# Side-chain changes in an antibody Fv directed at RimI

The binding site on the ribosomal protein S18 acetylase RimI from Mucilaginibacter posed a problem of mixed chemistry. Leucines on its helices lay alongside loops carrying aromatic rings, charged side chains and accessible backbone groups. A binder had to cover the nonpolar surface while supplying partners for any polar groups that it removed from water.

Target sequence: MKSSNLYIRPFNEADRDKLKEIYLLCRIQVFYWIDSLLFTLNDFDAHTRDEDIWVAECDGGVVGFMAVWSPDAFIHHLYIDAAHRGKGIGKALLALAKQTYPSPLSLKCLVKNEAALQFYRALGWDVAEEGSDALGDYFLMKSK

Starting Fv: VH: EVQLVQSGAEVKKPGASVKVSCKASGYTYKYASTYWVRQAPGQGLEWIGEIFPVVGRKNFNEKFKSRATLTVDTSTSTAYLELSSLRSEDTAVYYCARSDEELYWGQGTLVTVSS VL: DIQMTQSPSSLSASVGDRVTITCKASQNIYSQLAWFQQKPGKAPKGLIYSASTLHSGVPSRFSGSGSGTDFTLTISSLQPEDFATYYCQQYWGGLRTFGQGTKVEIK

Folding the sequences together gives this model.
């Protein structure tokens, strides 16, 4: 048993309001170096347009999601509600991605997001490139 | 329409504390943050700190960190700045700003510190 | 601490003039810069955020440009209501710092 009652499934329209909230709150909390004025509930729709969205449920409640730009096997978003972090939910979402999309998978991890960087390195992801965007410096990381 | 109404002017002696309130009315987003700025007479704007109640975070200008306390009463949609150990150079207009998809400002509160 | 150096500290201009105000950051702040307008006795008003994005309702004669350390506010054709003091504010790293301000006076 991964955490008992963890269920990963495709996005459903009933999830939208909850995922908008998860996306907003996670970004406010994680991206402390960015003005929260820049984060809105409606960003979810704009930032996940045309992406595959996978939802994590725990005990019947939506607790996280992963959004993938499937043409490039690029994991654009991976967010877990703060109360449910550290329980293997992110790892389970990435395992689904590994089974669903061609290898290697890729993602951007902001340099200042040290916890996420540690998480991906522990799962064997490697830094392929470095860059910078509006949220700061990032590593482009690839799976094995 | 969101309106921010601040408490009235205060006169304080050096060494005292002041608590300025900033009440939001109208539509209020539950994810809003509040930050505080002051302006001494004839001077520029100076940021004091910011509070993010939904995620439990506070950020401070290091100059004020030991003397400033930021709180929010979510039931009344009121933010507070308390500044302790007041000095004459703390004489200023104190403004609140609320970040709620738009940026809203209170009308300002004059705090005068004199012997 | 990130320092913001704003110039000029004041300027005089006529209605219709193009006005340019600059801010320089002491380190890379990417595009995390806002511009504010303040008229005497009033609270500040947001003009621009993210270096170049106008707040809702701000006239199109205002524009912002720059990234990294060097930023510019431009008023393409100064109007009588633009007589004010202008401030830049950086907000990189969870802290905020204002420039010292630029007073725009009408000749």
């Amino acid at each position: 048993m991964k955490s008992s009652n963890l269920y990963i499934r495709p996005f459903n329209e009933a999830d939208r309001d909850k995922l908008k909230e998860i996306y907003l709150l996670c970004r406010i909390q994680v991206f402390y170096w960015i003005d929260s004025l820049l984060f809105t509930l409606n960003d979810f729709d704009a930032h996940t347009r045309d992406e595959d969205i996978w939802v994590a449920e725990c005990d019947g409640g939506v607790v996280g999601f992963m959004a993938v730009w499937s043409p490039d096997a690029f994991i654009h978003h991976l967010y877990i509600d703060a109360a449910h972090r550290g329980k293997g939910i992110g790892k389970a979402l990435l395992a689904l991605a590994k089974q669903t999309y061609p290898s290697p998978l890729s993602l951007k991890c902001l340099v200042k997001n040290e916890a996420a960087l540690q998480f991906y390195r522990a799962l064997g992801w490697d830094v392929a490139e470095e860059g910078s965007d509006a949220l700061g410096d990032y590593f482009l990381m690839k799976s094995k | 329409e969101v309106q921010l109404v601040q408490s009235g002017a205060e006169v304080k002696k050096p060494g005292a504390s002041v608590k300025v309130s900033c009440k939001a009315s109208g539509y209020t987003y539950k994810y809003a943050s509040t930050y505080w700025v002051r302006q001494a007479p004839g001077q520029g704007l100076e940021w004091i700190g910011e509070i993010f109640p939904v995620v439990g975070r506070k950020n401070f200008n290091e100059k004020f960190k030991s003397r400033a306390t930021l709180t929010v009463d979510t039931s009344t949609s009121t933010a507070y700045l308390e500044l302790s150990s007041l000095r004459s150079e703390d004489t200023a207009v104190y403004y609140c700003a609320r970040s709620d998809e738009e940026l809203y400002w209170g009308q300002g509160t004059l705090v005068t510190v004199s012997s | 601490d990130i320092q913001m150096t704003q110039s000029p500290s004041s300027l005089s201009a006529s209605v219709g003039d193009r006005v340019t105000i600059t801010c320089k950051a002491s380190q890379n702040i990417y595009s995390q810069l806002a511009w504010f307008q303040q008229k005497p006795g009033k609270a500040p008003k947001g003009l621009i955020y993210s270096a170049s994005t106008l707040h809702s309702g701000v006239p199109s004669r205002f524009s912002g440009s720059g990234s990294g350390t060097d930023f510019t506010l431009t008023i393409s054709s100064l109007q009588p209501e633009d007589f004010a003091t202008y401030y830049c504010q950086q907000y990189w790293g969870g802290l905020r710092t204002f420039g010292q301000g630029t007073k725009v006076e009408i000749k």

All structures and outcomes described here were predicted by computation, and none was measured. Binder residues carry the prefix H: for the heavy chain or L: for the light chain, and target residues carry none. Numbering is sequential along each chain and follows no antibody scheme. Each variant was made from, and compared with, the best design so far, called the incumbent.

## L: G to D at position 93

Changing G to D at position 93, in CDR-L3, made the modelled interaction stronger. L:G93 had formed a backbone-to-backbone hydrogen bond with target W33. L:D93 kept that bond and added a salt bridge to target K112. The gain probably came from placing a carboxylate near the lysine, where glycine had offered no side chain. This variant became the incumbent.

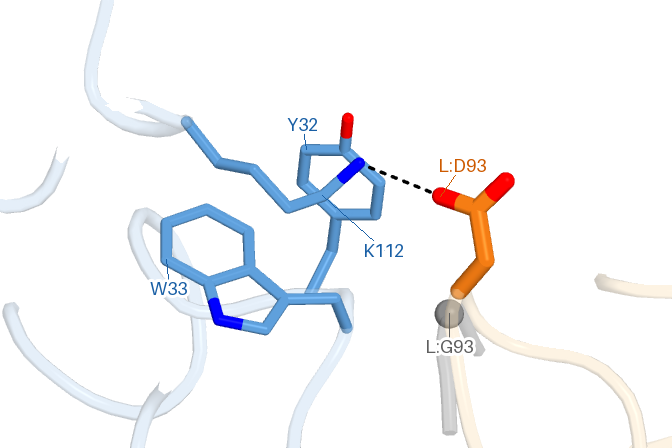
G to D at L:93, with the old residue in gray, the new one in orange and target Y32, W33 and K112 in blue. Dashes in these pictures mark polar contacts in a single prediction; the text goes by what most predictions agree on, which may be fewer bonds.

## L: Y to N at position 49

Changing Y to N at position 49, in the light-chain framework, weakened the modelled interaction. The ring of L:Y49 had rested against target L37 and L38, whereas L:N49 only grazed these leucines and D35. A short, polar amide was probably a poor cover for this nonpolar patch. A hydrogen bond gained between L:Q32 and the backbone of target A134 did not compensate, and tyrosine was retained.

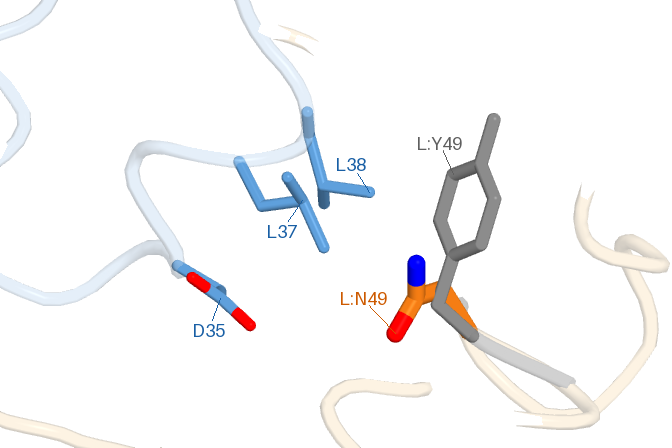
Y to N at L:49, beside target D35, L37 and L38.

## L: W to M at position 92

With W changed to M at position 92, in CDR-L3, the modelled interaction became weaker. L:W92 had lain against target W33, I34, K112 and L135, but L:M92 made only glancing contact with W33 and K112. Methionine is also hydrophobic, yet its narrow, flexible chain apparently could not replace the broad face of an indole. Although L:Q32 gained a hydrogen bond to the backbone of target W33, the change was discarded.

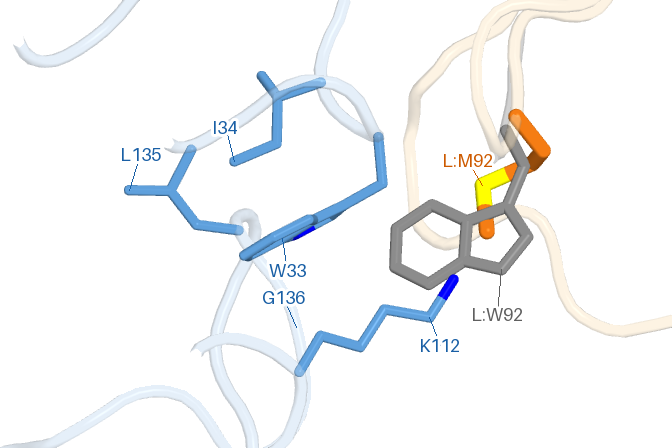
W to M at L:92, with target W33, I34, K112, L135 and G136.

## L: Y to T at position 91

The modelled interaction grew stronger when Y was changed to T at position 91, in CDR-L3. L:Y91 had formed a hydrogen bond to the backbone of target Y32 and had packed against W33, I34 and D35. L:T91 retained only the contact with D35, so the contacts did not explain the improvement. One possibility was that a smaller side chain let the neighbouring loops fit together more easily. The variant, carrying both L:T91 and L:D93, became the incumbent.

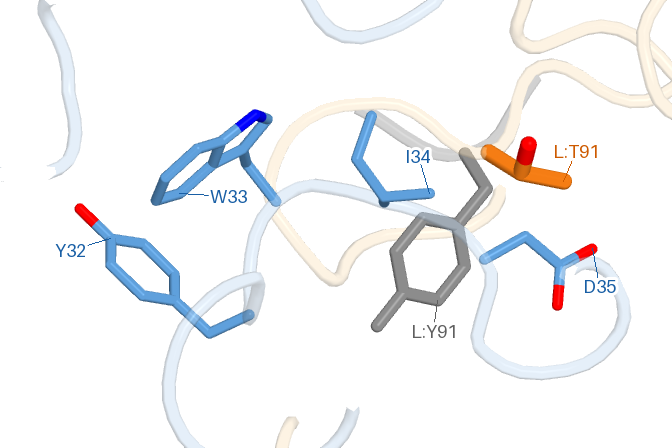
Y to T at L:91, next to target Y32, W33, I34 and D35.

## H: D to F at position 100

A change of D to F at position 100, in CDR-H3, strengthened the modelled interaction. H:D100 had merely brushed target L37, while H:F100 settled against target L24. A phenyl ring probably suited these leucine-rich surroundings better than a carboxylate, which is costly to remove from water without a partner. The new packing and the loss of charge could both have contributed. H:F100 was carried forward.

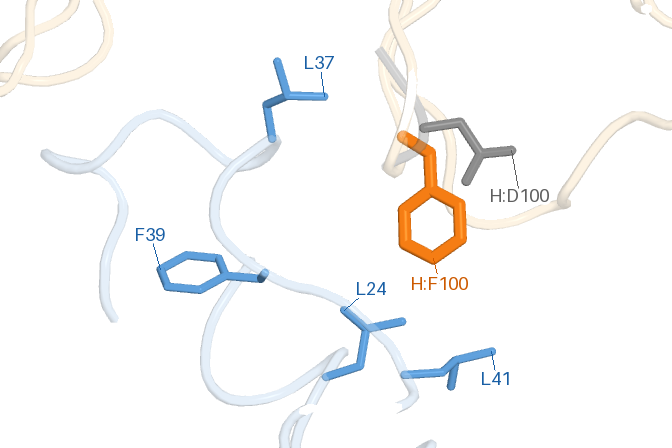
D to F at H:100, with target L24, L37, F39 and L41.

## L: Y to L at position 49

The modelled interaction stayed about the same after Y was changed to L at framework position 49. L:L49 covered target L37 and L38, as tyrosine had. Set beside the asparagine variant, this suggested that nonpolar contact mattered here and that neither the ring nor its hydroxyl was essential. The incumbent kept L:Y49.

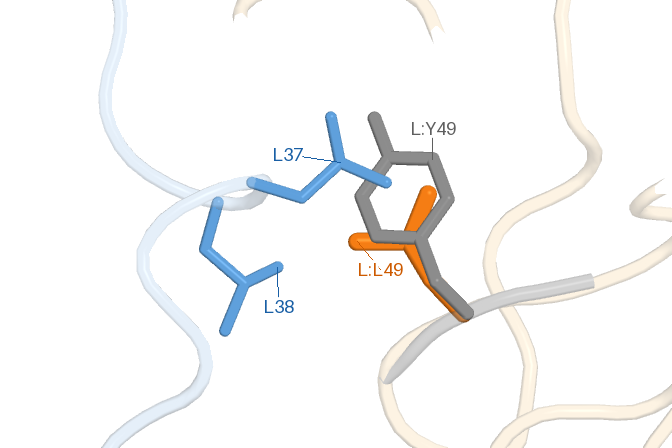
Y to L at L:49, beside target L37 and L38.

## L: T to V at position 91

Changing T to V at position 91, in CDR-L3, made little difference to the modelled interaction. Both side chains sat against target D35. Valine has nearly the shape of threonine, with a methyl group in place of the hydroxyl, so their shared compact, branched form probably mattered more than polarity. L:T91 remained.

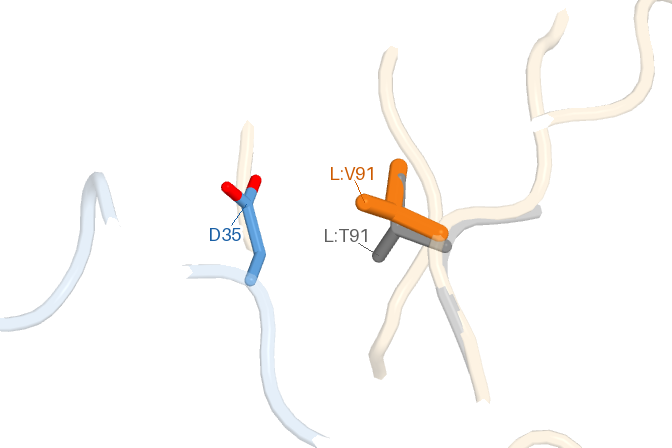
T to V at L:91, next to target D35.

## H: S to T at position 33

A change of S to T at position 33, in CDR-H1, left the modelled interaction essentially unaltered. H:S33 and H:T33 each made only marginal contact with target S36. The added methyl group seemed to be accommodated without finding useful surface to cover, and serine was kept.

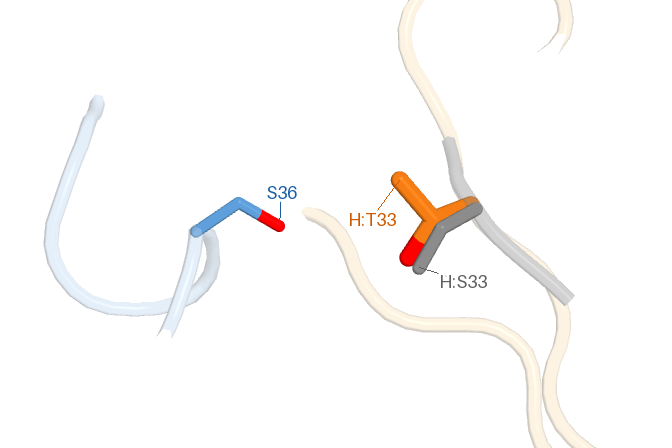
S to T at H:33, near target S36.

## L: Y to W at position 49

With Y changed to W at framework position 49, the modelled interaction held roughly steady. L:W49 lay on the same target leucines as tyrosine, L37 and L38, and elsewhere H:F52 gained contact with target I28. Once the leucine pair was covered, a larger ring system apparently had little to add. The change was not adopted.

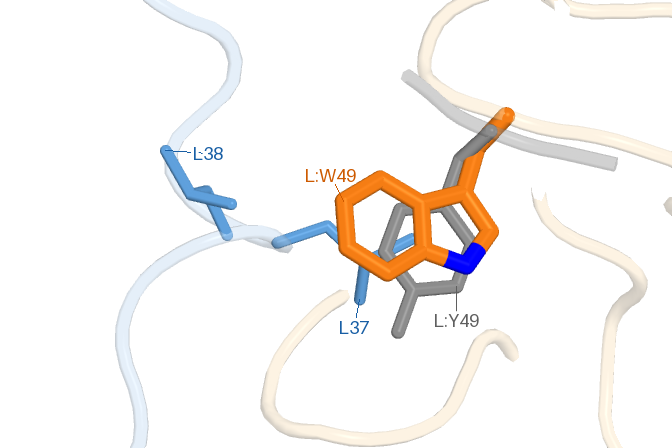
Y to W at L:49, with target L37 and L38.

## H: E to I at position 102

The modelled interaction was much the same when E was changed to I at position 102, in CDR-H3. Like the glutamate before it, H:I102 only skimmed target L37. The charge therefore seemed dispensable, but a nonpolar side chain that did not pack closely brought no benefit. H:E102 stayed in the incumbent.

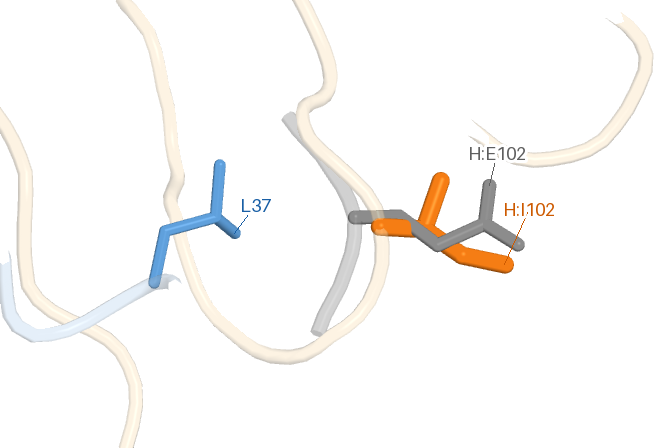
E to I at H:102, near target L37.

## L: D to Y at position 93

Changing D to Y at position 93, in CDR-L3, gave a weaker modelled interaction. L:Y93 preserved the backbone hydrogen bond with target W33 and packed against Y32, W33 and K112, but the salt bridge to K112 was gone. The charge pair appeared to be worth more than the added aromatic contact, consistent with the earlier advantage of aspartate over glycine. L:D93 was retained.

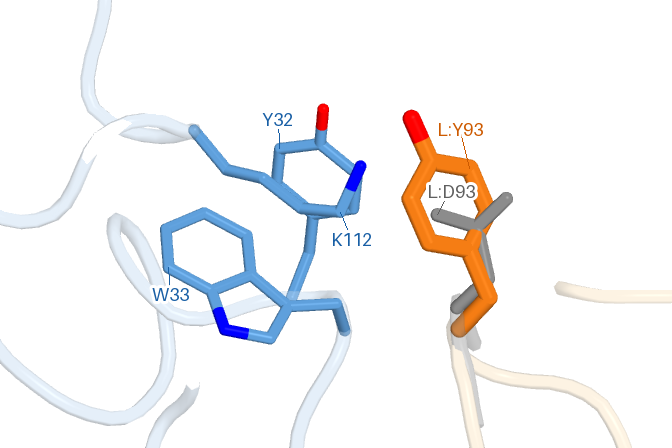
D to Y at L:93, with target Y32, W33 and K112.

## H: Y to V at position 31

After Y was changed to V at position 31, in CDR-H1, the modelled interaction was about as strong as before. H:Y31 had formed a hydrogen bond to target E21 and had lain against E21, L24, L25 and L41. H:V31 kept only the contact with L25, and the salt bridge between H:K30 and target E21 also disappeared. The contacts did not explain why these losses cost so little, although the bonds to E21 may have contributed less than their presence implied. The incumbent kept tyrosine.

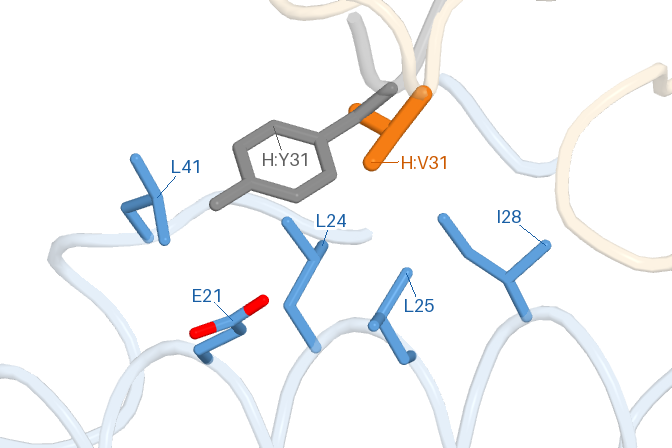
Y to V at H:31, with target E21, L24, L25, I28 and L41.

## H: E to F at position 102

A change of E to F at position 102, in CDR-H3, made the modelled interaction far weaker. H:E102 had lightly touched target L37, whereas H:F102 had no persistent contact with the target, and L:Y49 lost its packing against target L38. Because isoleucine had been tolerated, removal of the charge was an unlikely cause. The larger, rigid ring may have disturbed the loop or the seating of the Fv, though the contacts alone did not account for so large a drop. The variant was discarded.

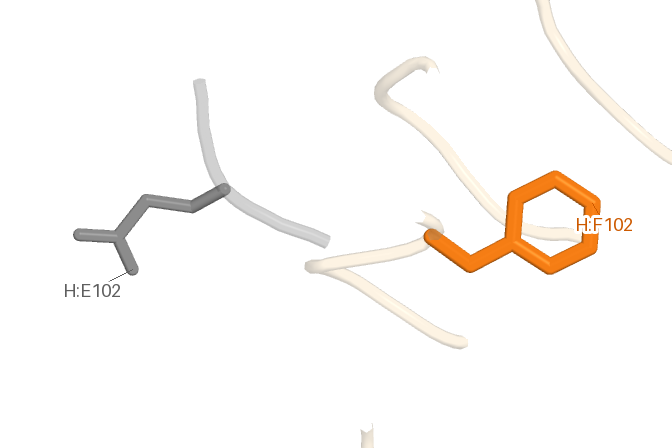
E to F at H:102, with the previous binder superimposed on the new pose and no target residue near enough to be drawn.

## H: S to G at position 99

Little happened to the modelled interaction when S was changed to G at position 99, in CDR-H3. Both residues were only just in contact with target L37. The neighbouring H:F100 gained packing against target T40, perhaps because glycine gave the loop more freedom, but there was no clear net benefit. H:S99 was kept.

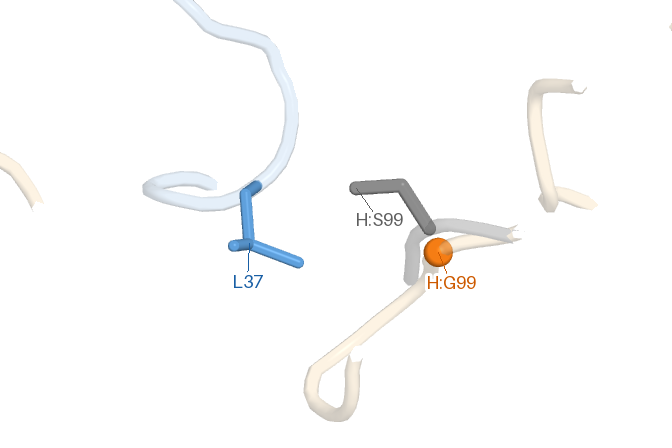
S to G at H:99, near target L37.

## L: W to L at position 92

The modelled interaction weakened on changing W to L at position 92, in CDR-L3. In the incumbent, L:W92 had rested against target W33 and K112, while L:L92 scarcely reached W33. L:Y30 also lost its packing against target G136 and D137. As with methionine, a smaller nonpolar side chain seemed unable to span the surface that the indole covered. Tryptophan was retained.

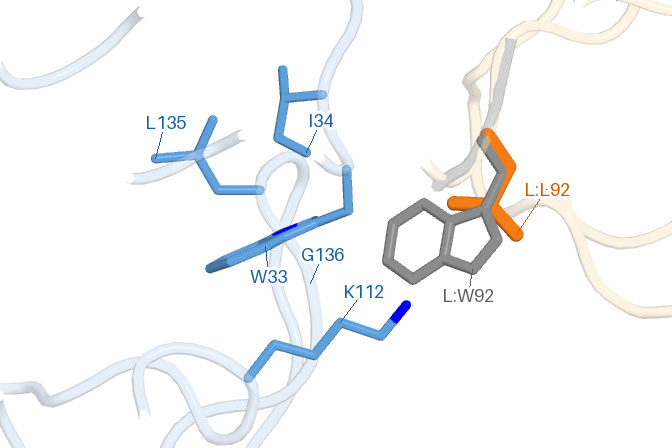
W to L at L:92, with target W33, I34, K112, L135 and G136.

## The resulting design

The best design combined G to D at L:93, Y to T at L:91 and D to F at H:100. Its modelled interaction was far stronger than that of the starting Fv, and its interface was predicted with confidence.

Final Fv: VH: EVQLVQSGAEVKKPGASVKVSCKASGYTYKYASTYWVRQAPGQGLEWIGEIFPVVGRKNFNEKFKSRATLTVDTSTSTAYLELSSLRSEDTAVYYCARSFEELYWGQGTLVTVSS VL: DIQMTQSPSSLSASVGDRVTITCKASQNIYSQLAWFQQKPGKAPKGLIYSASTLHSGVPSRFSGSGSGTDFTLTISSLQPEDFATYYCQQTWDGLRTFGQGTKVEIK

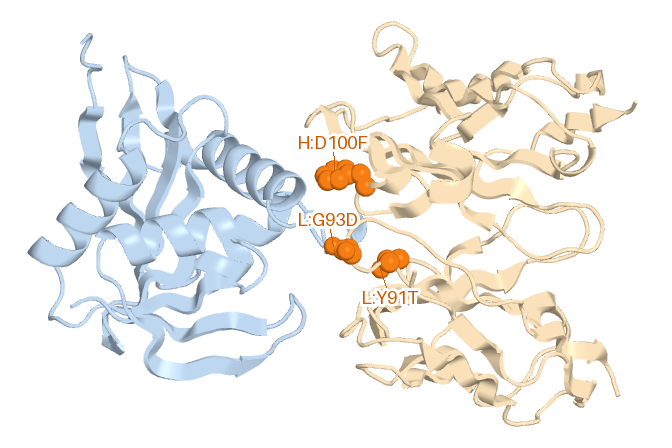
The whole final complex, with the target in pale blue, the binder in pale orange and the side chains that differ from the start as orange spheres.

## What the predictions favored

At the target surface formed by Y32 to D35 and K112, the predictions favored three adjacent CDR-L3 residues with distinct roles. These were a compact, branched threonine or valine at L:91 against D35, a broad tryptophan at L:92 against W33 and K112, and an aspartate at L:93 paired with K112. Backbone hydrogen bonds from L:D93 and L:G94 and a salt bridge from L:R96 to target D35 accompanied them, although their contributions were not tested separately.

At the target's leucines, the predictions favored nonpolar side chains that reached far enough to pack: phenylalanine at H:100 against L24, and tyrosine, leucine or tryptophan at L:49 over L37 and L38. H:31, H:33 and H:99 each tolerated the one alternative tried. The choices to avoid were a short polar side chain at L:49, smaller nonaromatic substitutes for L:W92, a bulky tyrosine at L:91, loss of the carboxylate at L:93 and, above all, phenylalanine at H:102.